# Mutating a minibinder against a bacterial OsmC family peroxiredoxin

Target sequence: MERTRFWSSDSGRCETMAERYLTGEVKAHSTGLPGRHILSARQNHLIFDDTVGHGGPGEAINALELFLGGITGCATMMVERIARAENVPLKHVEVSMEATIDTEAKHPGPPVLASARMRFRMAGVPEDKARQMVEIYKRR

Starting minibinder: SEMKRLREELKEKLKKRGITVTEKAKISKDGNVEFTIDMKNDNPDDPENNYIFYAAITLYMLSYFFGSPSFFRLVRLFIRFLS

Predicted complex (target, then binder):
């Protein structure tokens, strides 16, 4: 990525500067509808809802799913990057997560989780490369 | 790898708190590569264990993808906290 010149310390010469530090910001806020919230990053927005069981609209993903989504999204991106670095020809990657909530827990705070599972599926890998990926996974 | 050793130590510390981690890697009949990480919290009624479980989910699962010195230190700090 190349930055447009804004300032120059050298006479008569424009220098291209790369950003050393890039800041990401995520904001979440309430709306006028109880249990409906908006998450924003840059110019992108998504809705997330409390579940119907918690008094919300239940028409969008909830906060726990958003938390899991951050992990699965990161994992998906990184699997692709690792495969490229290791010269593994991926056709498709899918990462999924499940979490089991203990609905009988009575203390305040985030949902009480009894279990979580992450699953990675990678398709189109020849058998010899698939064995290599399993070994890479075990070493990492 | 160094992270693999840290993950094994983390697994051991988590087990002492009733959190078990199991892992599987296989090649399915369709030729797909599948990896699975399962984590269970045997003490979900304990609020501290629930927060530990969230942290464990985050750090353990991300440890397969992150290897920076800062992340490495974060995992070590968590292991120390569990001790």

The structures and outcomes described here were computed with a structural model, and none has been checked by measurement.

## Along the target's strand

Trial 1 introduced Phe53Tyr into the binder's second helix, and the modelled interaction got weaker. The comparison was with the reference, meaning the best design so far, which at this point was the starting design. Phe53 had rested against the target's Leu113, Ala114 and Ser115. Tyrosine kept Leu113 and Ser115 and formed a hydrogen bond to the backbone of Ala116, but lost touch with Ala114. The binder's Asp45 also gained a backbone hydrogen bond to the target's His107. A hydroxyl must shed water to enter an interface, and the new bonds may not have repaid that cost and the altered fit. Phe53 stayed.

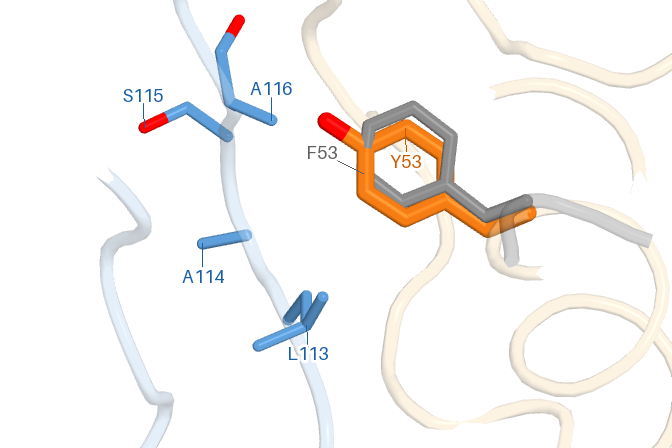
Phe53Tyr beside the target's Leu113, Ala114, Ser115 and Ala116, with the old side chain in gray, the new one in orange and target residues in blue. Each close-up shows one of several predicted models, with close polar atoms joined by dashes; the text counts only contacts that most of the models share.

In trial 2, Asp38Glu on the binder's second strand left computed binding about level. Aspartate had formed a salt bridge with the target's Arg117. Glutamate, with the same charge and an extra methylene, still touched the arginine but no longer made the bridge. The binder's Asn41 also lost its hydrogen bond to the backbone of the target's Leu113. Neither link seemed essential, and the reference was unchanged.

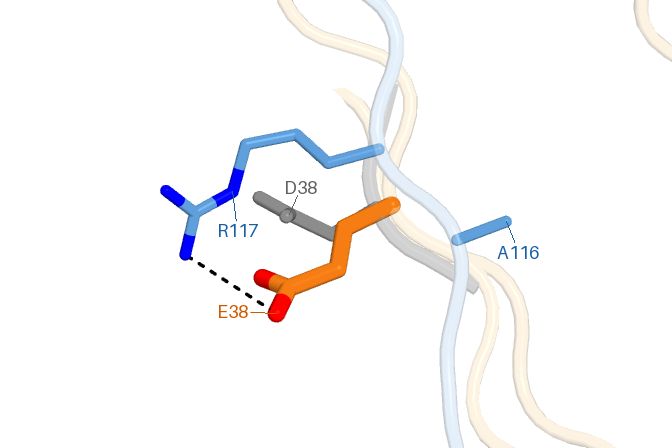
Asp38Glu near the target's Ala116 and Arg117.

## Around the target's C-terminus

Trial 3 made Lys4Arg in the binder's first helix, with a neutral predicted effect. Lysine had only grazed the target's Lys138 and Arg140. Arginine lay against Arg140, which added contact but also brought positive charges together. The two effects may have cancelled, and the mutation was not kept.

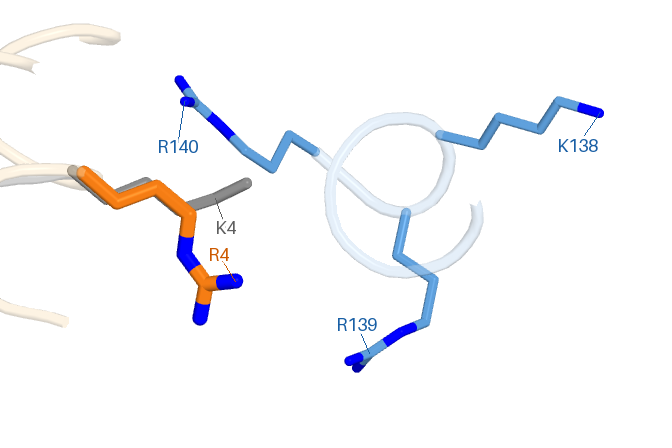
Lys4Arg with the target's Lys138, Arg139 and Arg140.

With Tyr64Phe, in the binder's second helix, the modelled interaction held steady in trial 4. Tyrosine had leaned on the target's Tyr137 and Arg140. Phenylalanine retained only Tyr137, while the binder's Lys4 moved into contact with Arg140. The hydroxyl appeared dispensable, but removing it offered no advantage, so Tyr64 remained.

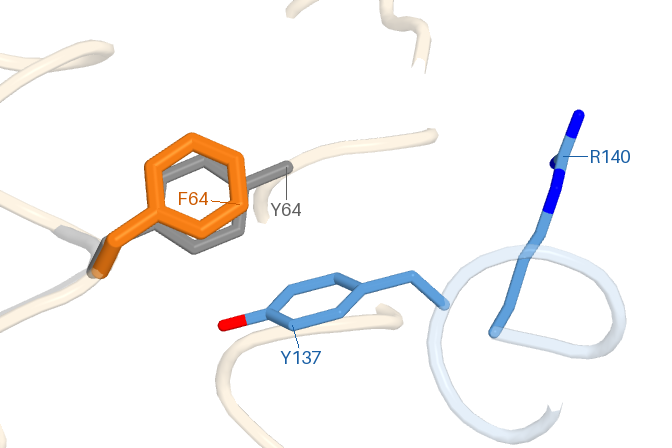
Tyr64Phe next to the target's Tyr137 and Arg140.

## The binder's second helix and the loop before it

Trial 5 placed Asp45Leu in the loop leading into the second helix, and computed binding hardly moved. Aspartate had sat near the target's Asp102, a pairing of like charges. Leucine removed that pairing and touched the target's Ala105. Elsewhere, the binder's Lys4 met the target's Arg140, and its Glu23 met Tyr137. Relieving a repulsion can help, but water may already have screened this one. The reference kept its aspartate.

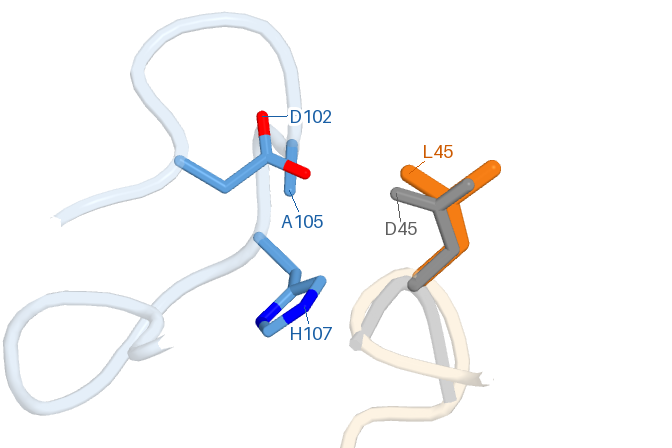
Asp45Leu among the target's Asp102, Ala105 and His107.

The predicted effect of Met61Glu, tested in the second helix in trial 6, was negative. Methionine had nestled against the target's Met97, Ala116 and Met118, whereas glutamate reached only Met118. New contacts from the binder's Lys4 to the target's Arg139 and Arg140 did not make up the difference. A carboxylate is costly to bury among nonpolar side chains with no countercharge, which probably explained the result. The mutation was discarded.

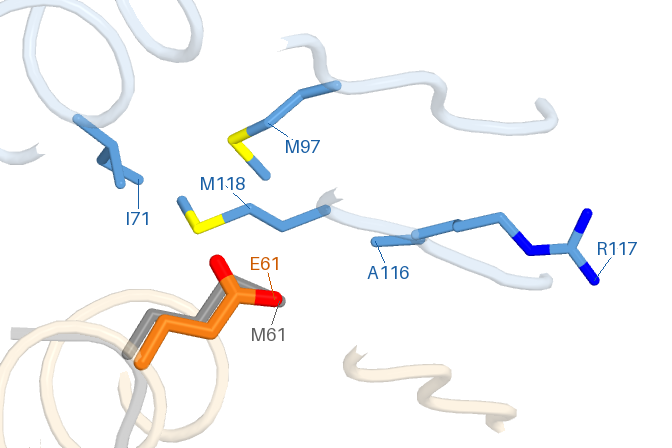
Met61Glu facing the target's Ile71, Met97, Ala116, Arg117 and Met118.

Trial 7 changed the same helix with Tyr54Met, and the modelled interaction became far weaker. Tyrosine had fitted against the target's Leu64, Phe67, Pro110 and Leu113 while hydrogen bonding to the backbone of Pro111. With methionine, the model could not place the binder reliably, so there were no new contacts to interpret. Methionine is hydrophobic but has neither a broad, rigid ring nor a hydroxyl. Tyr54 was probably an anchor, although this mutation could not separate the roles of ring and hydroxyl. It was retained.

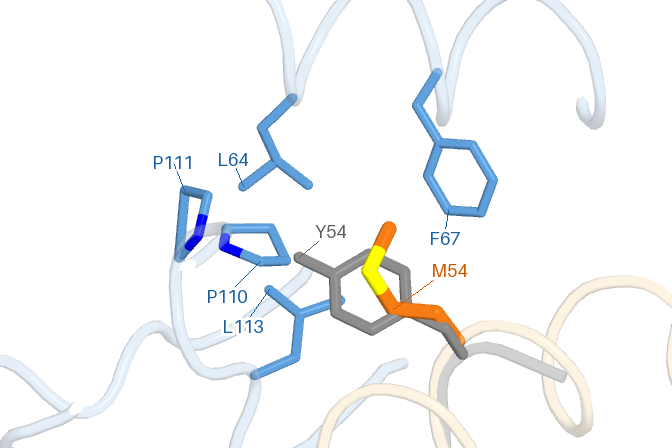
Tyr54Met at the site formed by the target's Leu64, Phe67, Pro110, Pro111 and Leu113.

For Pro47Asn, at the start of the second helix, trial 8 predicted essentially no effect. Both residues touched the target's His107. The binder's Asp45 gained a backbone hydrogen bond to that histidine, and its Lys4 came against the target's Arg139 and Arg140. Meanwhile, the binder's Glu34 lost its salt bridge to Arg121, and its Asn41 lost the hydrogen bond to the Leu113 backbone. Proline did not appear to be required, but the reference stood.

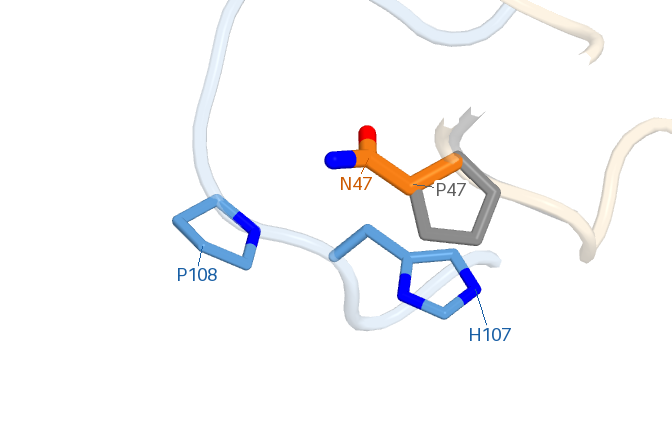
Pro47Asn alongside the target's His107 and Pro108.

## The binder's strands and neighboring helix

In trial 9, Asp30Asn altered the loop between the binder's strands, and computed binding went up. Neither residue made a lasting contact with the target, and the differences appeared elsewhere. The binder's Ser1 gained a hydrogen bond to the backbone of the target's Arg140, and its Tyr64 gained a backbone hydrogen bond to the same residue. The binder's Phe65 took up contact with the target's Tyr137 as Tyr64 let go of it. Removing a charge may have changed how the loop settled, but no local contact explained the gain. This design became the reference.

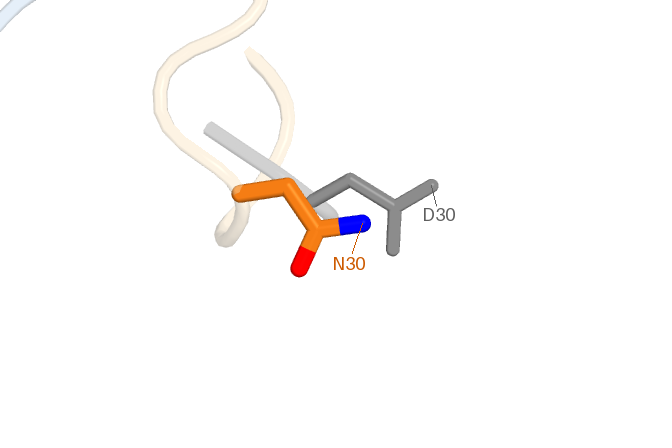
Asp30Asn, with no target residue near enough to be shown.

Trial 10 added Ala25Met on the binder's first strand, which weakened the modelled interaction. In the reference, alanine only brushed the target's Val134. Methionine pressed against that valine, as did the binder's Val33. However, the binder's Ser1 and Lys4 lost their hydrogen bonds to the backbones of Arg140 and Lys138, respectively, and its Phe35 parted from the target's Met122. The larger side chain may have nudged the binder out of its better fit. Alanine was kept.

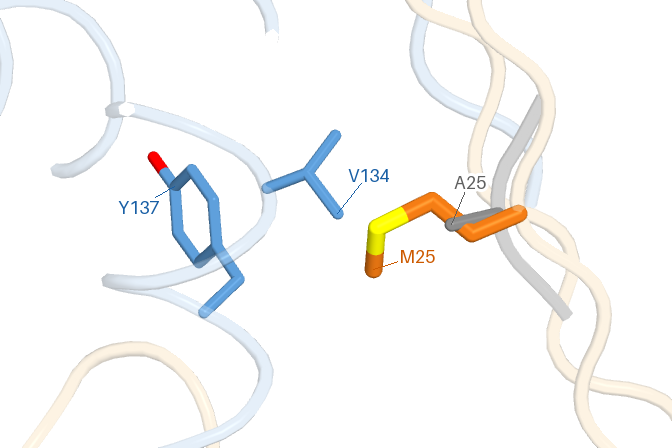
Ala25Met opposite the target's Val134 and Tyr137.

Phe53Tyr returned in trial 11, now alongside Asn30, and computed binding again went down. Tyrosine touched the target's Leu113, Ser115 and Ala116 and hydrogen bonded to the Ala116 backbone, but once more gave up Ala114. The binder's Met61 also lost contact with the target's Arg117. The same result in two backgrounds suggested that this site suited the plain ring better, despite the available hydrogen bond. The mutation was dropped.

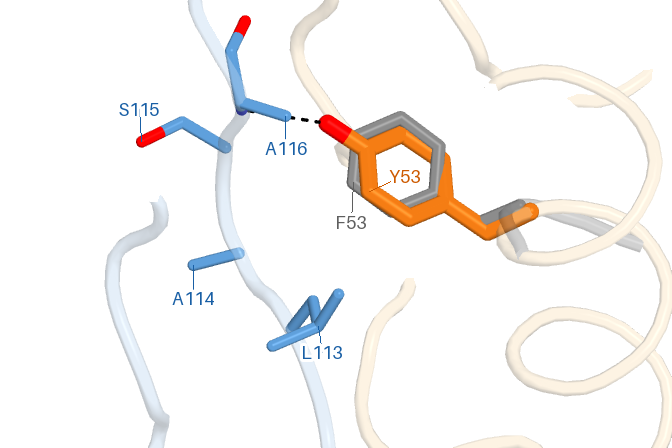
Phe53Tyr with the target's Leu113, Ala114, Ser115 and Ala116.

Trial 12 tested Phe65Ile at the end of the second helix, and the predicted effect was negative. Phenylalanine had spanned the target's Ala75, Met78, Val79, Phe120 and Tyr137, while isoleucine reached only Ala75 and Met78. The binder's Phe35 also came away from the target's Met122 and Val134, and its Lys4 lost the hydrogen bond to the Lys138 backbone. A new salt bridge from the binder's Glu34 to the target's Arg119 did not compensate. The shorter, branched side chain probably left this hydrophobic pocket underfilled, and Phe65 stayed.

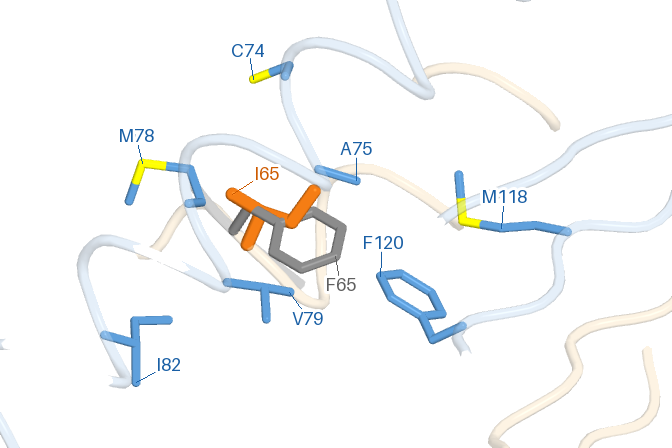
Phe65Ile among the target's Cys74, Ala75, Met78, Val79 and Phe120.

With Gly31Pro, in the loop between the binder's strands, the modelled interaction got stronger in trial 13. Glycine had made only glancing contact with the target from Met122 to Val125. Proline rested on the target's Arg121. Next door, the binder's Asn32 gained a backbone-to-backbone hydrogen bond with Met122, plus hydrogen bonds to the backbones of Gly124 and Val125, while its Thr36 lost touch with Arg119. Proline restricts a backbone that glycine leaves flexible, so it may have held the loop in a shape that extended the pairing between binder and target strands. The design carrying Asn30 and Pro31 became the reference.

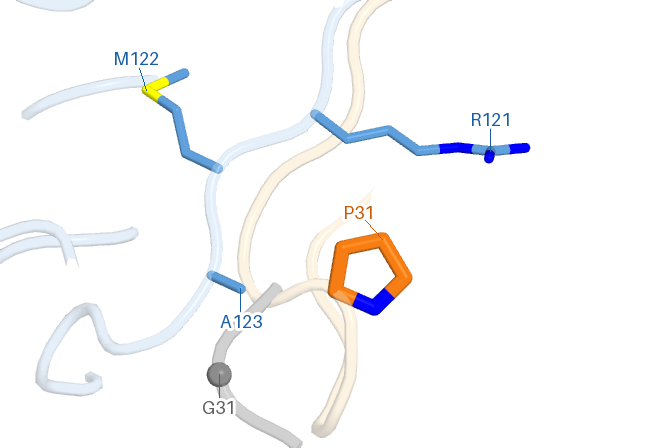
Gly31Pro near the target's Arg121, Met122 and Ala123, with the old binder laid onto the new pose.

## The binder's N-terminus and central side chains

Trial 14 trimmed the binder's first residue with Ser1Gly, leaving computed binding much as it was. Serine had hydrogen bonded to the backbone of the target's Arg139, and glycine did so through its own backbone. The binder's Lys4 lost its hydrogen bond to the target's Lys138 backbone, at no evident cost. The serine side chain seemed unnecessary, but the reference did not change.

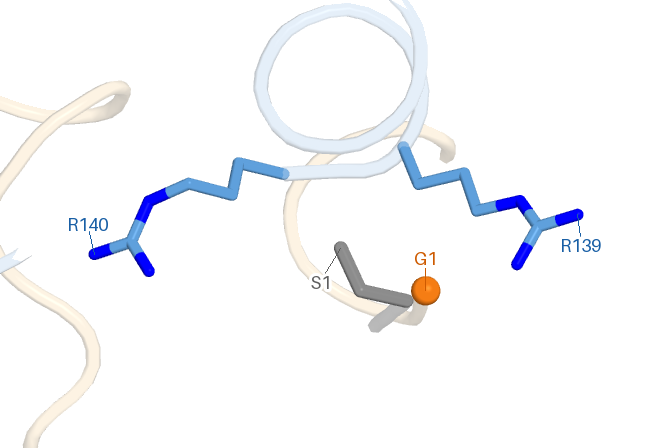
Ser1Gly beside the target's Arg139 and Arg140.

The predicted effect of Ala55Leu, in the second helix, was negligible in trial 15. Neither side chain engaged the target consistently. On the binder's second strand, Thr36 replaced Glu34 in touching the target's Arg119. The added hydrophobic bulk apparently had no target surface to cover, and it was not carried forward.

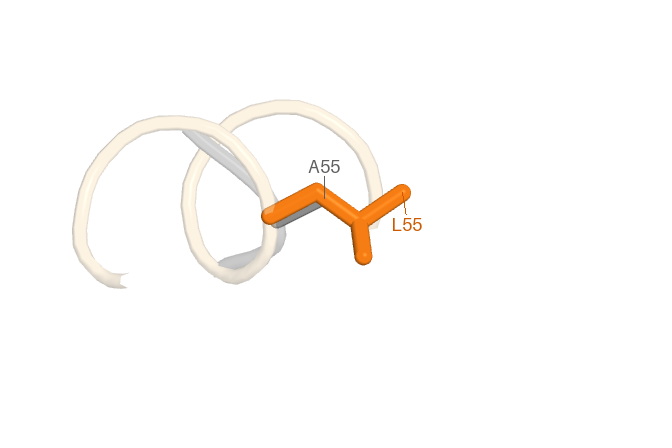
Ala55Leu, with no target residue close enough to appear.

In trial 16, Met61Phe made the modelled interaction neither stronger nor weaker. Methionine in the reference touched the target's Met97, Ala116, Arg117 and Met118, and phenylalanine kept all but Ala116. Taken with Met61Glu, this suggested that nonpolar character mattered more than exact shape at this helix position. Met61 remained.

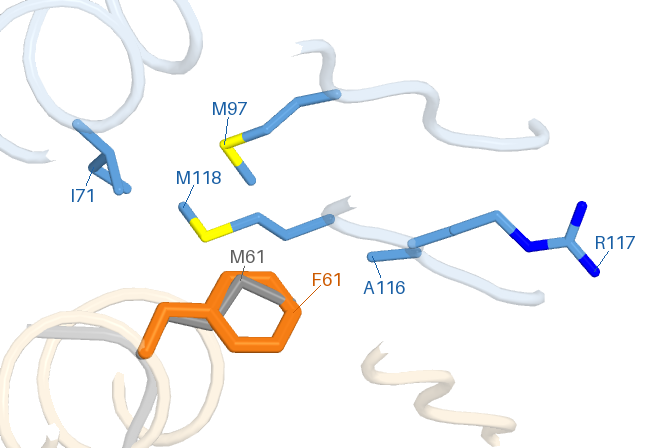
Met61Phe facing the target's Ile71, Met97, Ala116, Arg117 and Met118.

Trial 17 put Phe35Tyr on the binder's second strand, and computed binding stayed about the same. Tyrosine preserved the backbone pairing with the target's Phe120 and the side-chain contacts with Phe120 and Tyr137, but lost Met122 and Val134. Unlike position 53, this site tolerated a hydroxyl, perhaps because the strand pairing and aromatic contacts survived. The mutation was not adopted.

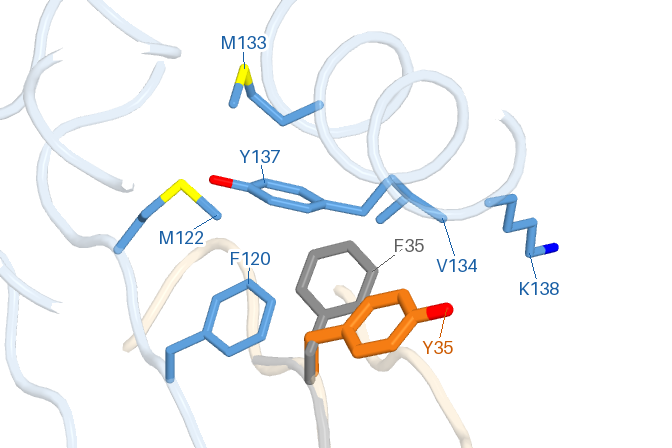
Phe35Tyr amid the target's Phe120, Met122, Val134 and Tyr137.

## The resulting interface

The best design overall carried Asp30Asn and Gly31Pro. Its predicted binding was far stronger than that of the starting design, and its interface was modelled with confidence.

Final sequence: SEMKRLREELKEKLKKRGITVTEKAKISKNPNVEFTIDMKNDNPDDPENNYIFYAAITLYMLSYFFGSPSFFRLVRLFIRFLS

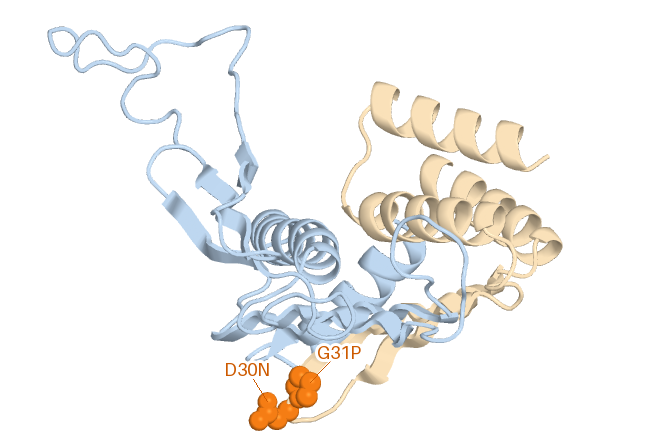
The whole final complex, with the target in pale blue, the binder in pale orange and the side chains that differ from the start as orange spheres.

Against this target, the predictions favored a binder that combined strand pairing with a hydrophobic helix face. Binder residues 32, 33, 35, 37, 39 and 41 paired through their backbones with the target's stretch from Ala114 to Met122. Just before that strand, the model preferred asparagine to aspartate at position 30 and proline to glycine at 31. Position 35 accepted either phenylalanine or tyrosine.

On the helix, the predictions favored tyrosine at 54 against the target's Leu64, Phe67, Pro110 and Leu113, and phenylalanine at 65 in the pocket around Met78, Val79 and Phe120. They also favored phenylalanine at 53, and a sizeable nonpolar residue at 61, either methionine or phenylalanine, beside the target's Met97 and Met118. The substitutions tried at binder positions 1, 4, 38, 45, 47, 55 and 64 made little predicted difference.

The changes to avoid, according to the model, were replacing the ring at 54 or 65 with a nonaromatic side chain, placing a negative charge at 61, adding a hydroxyl at 53 and enlarging the small residue at 25 to methionine.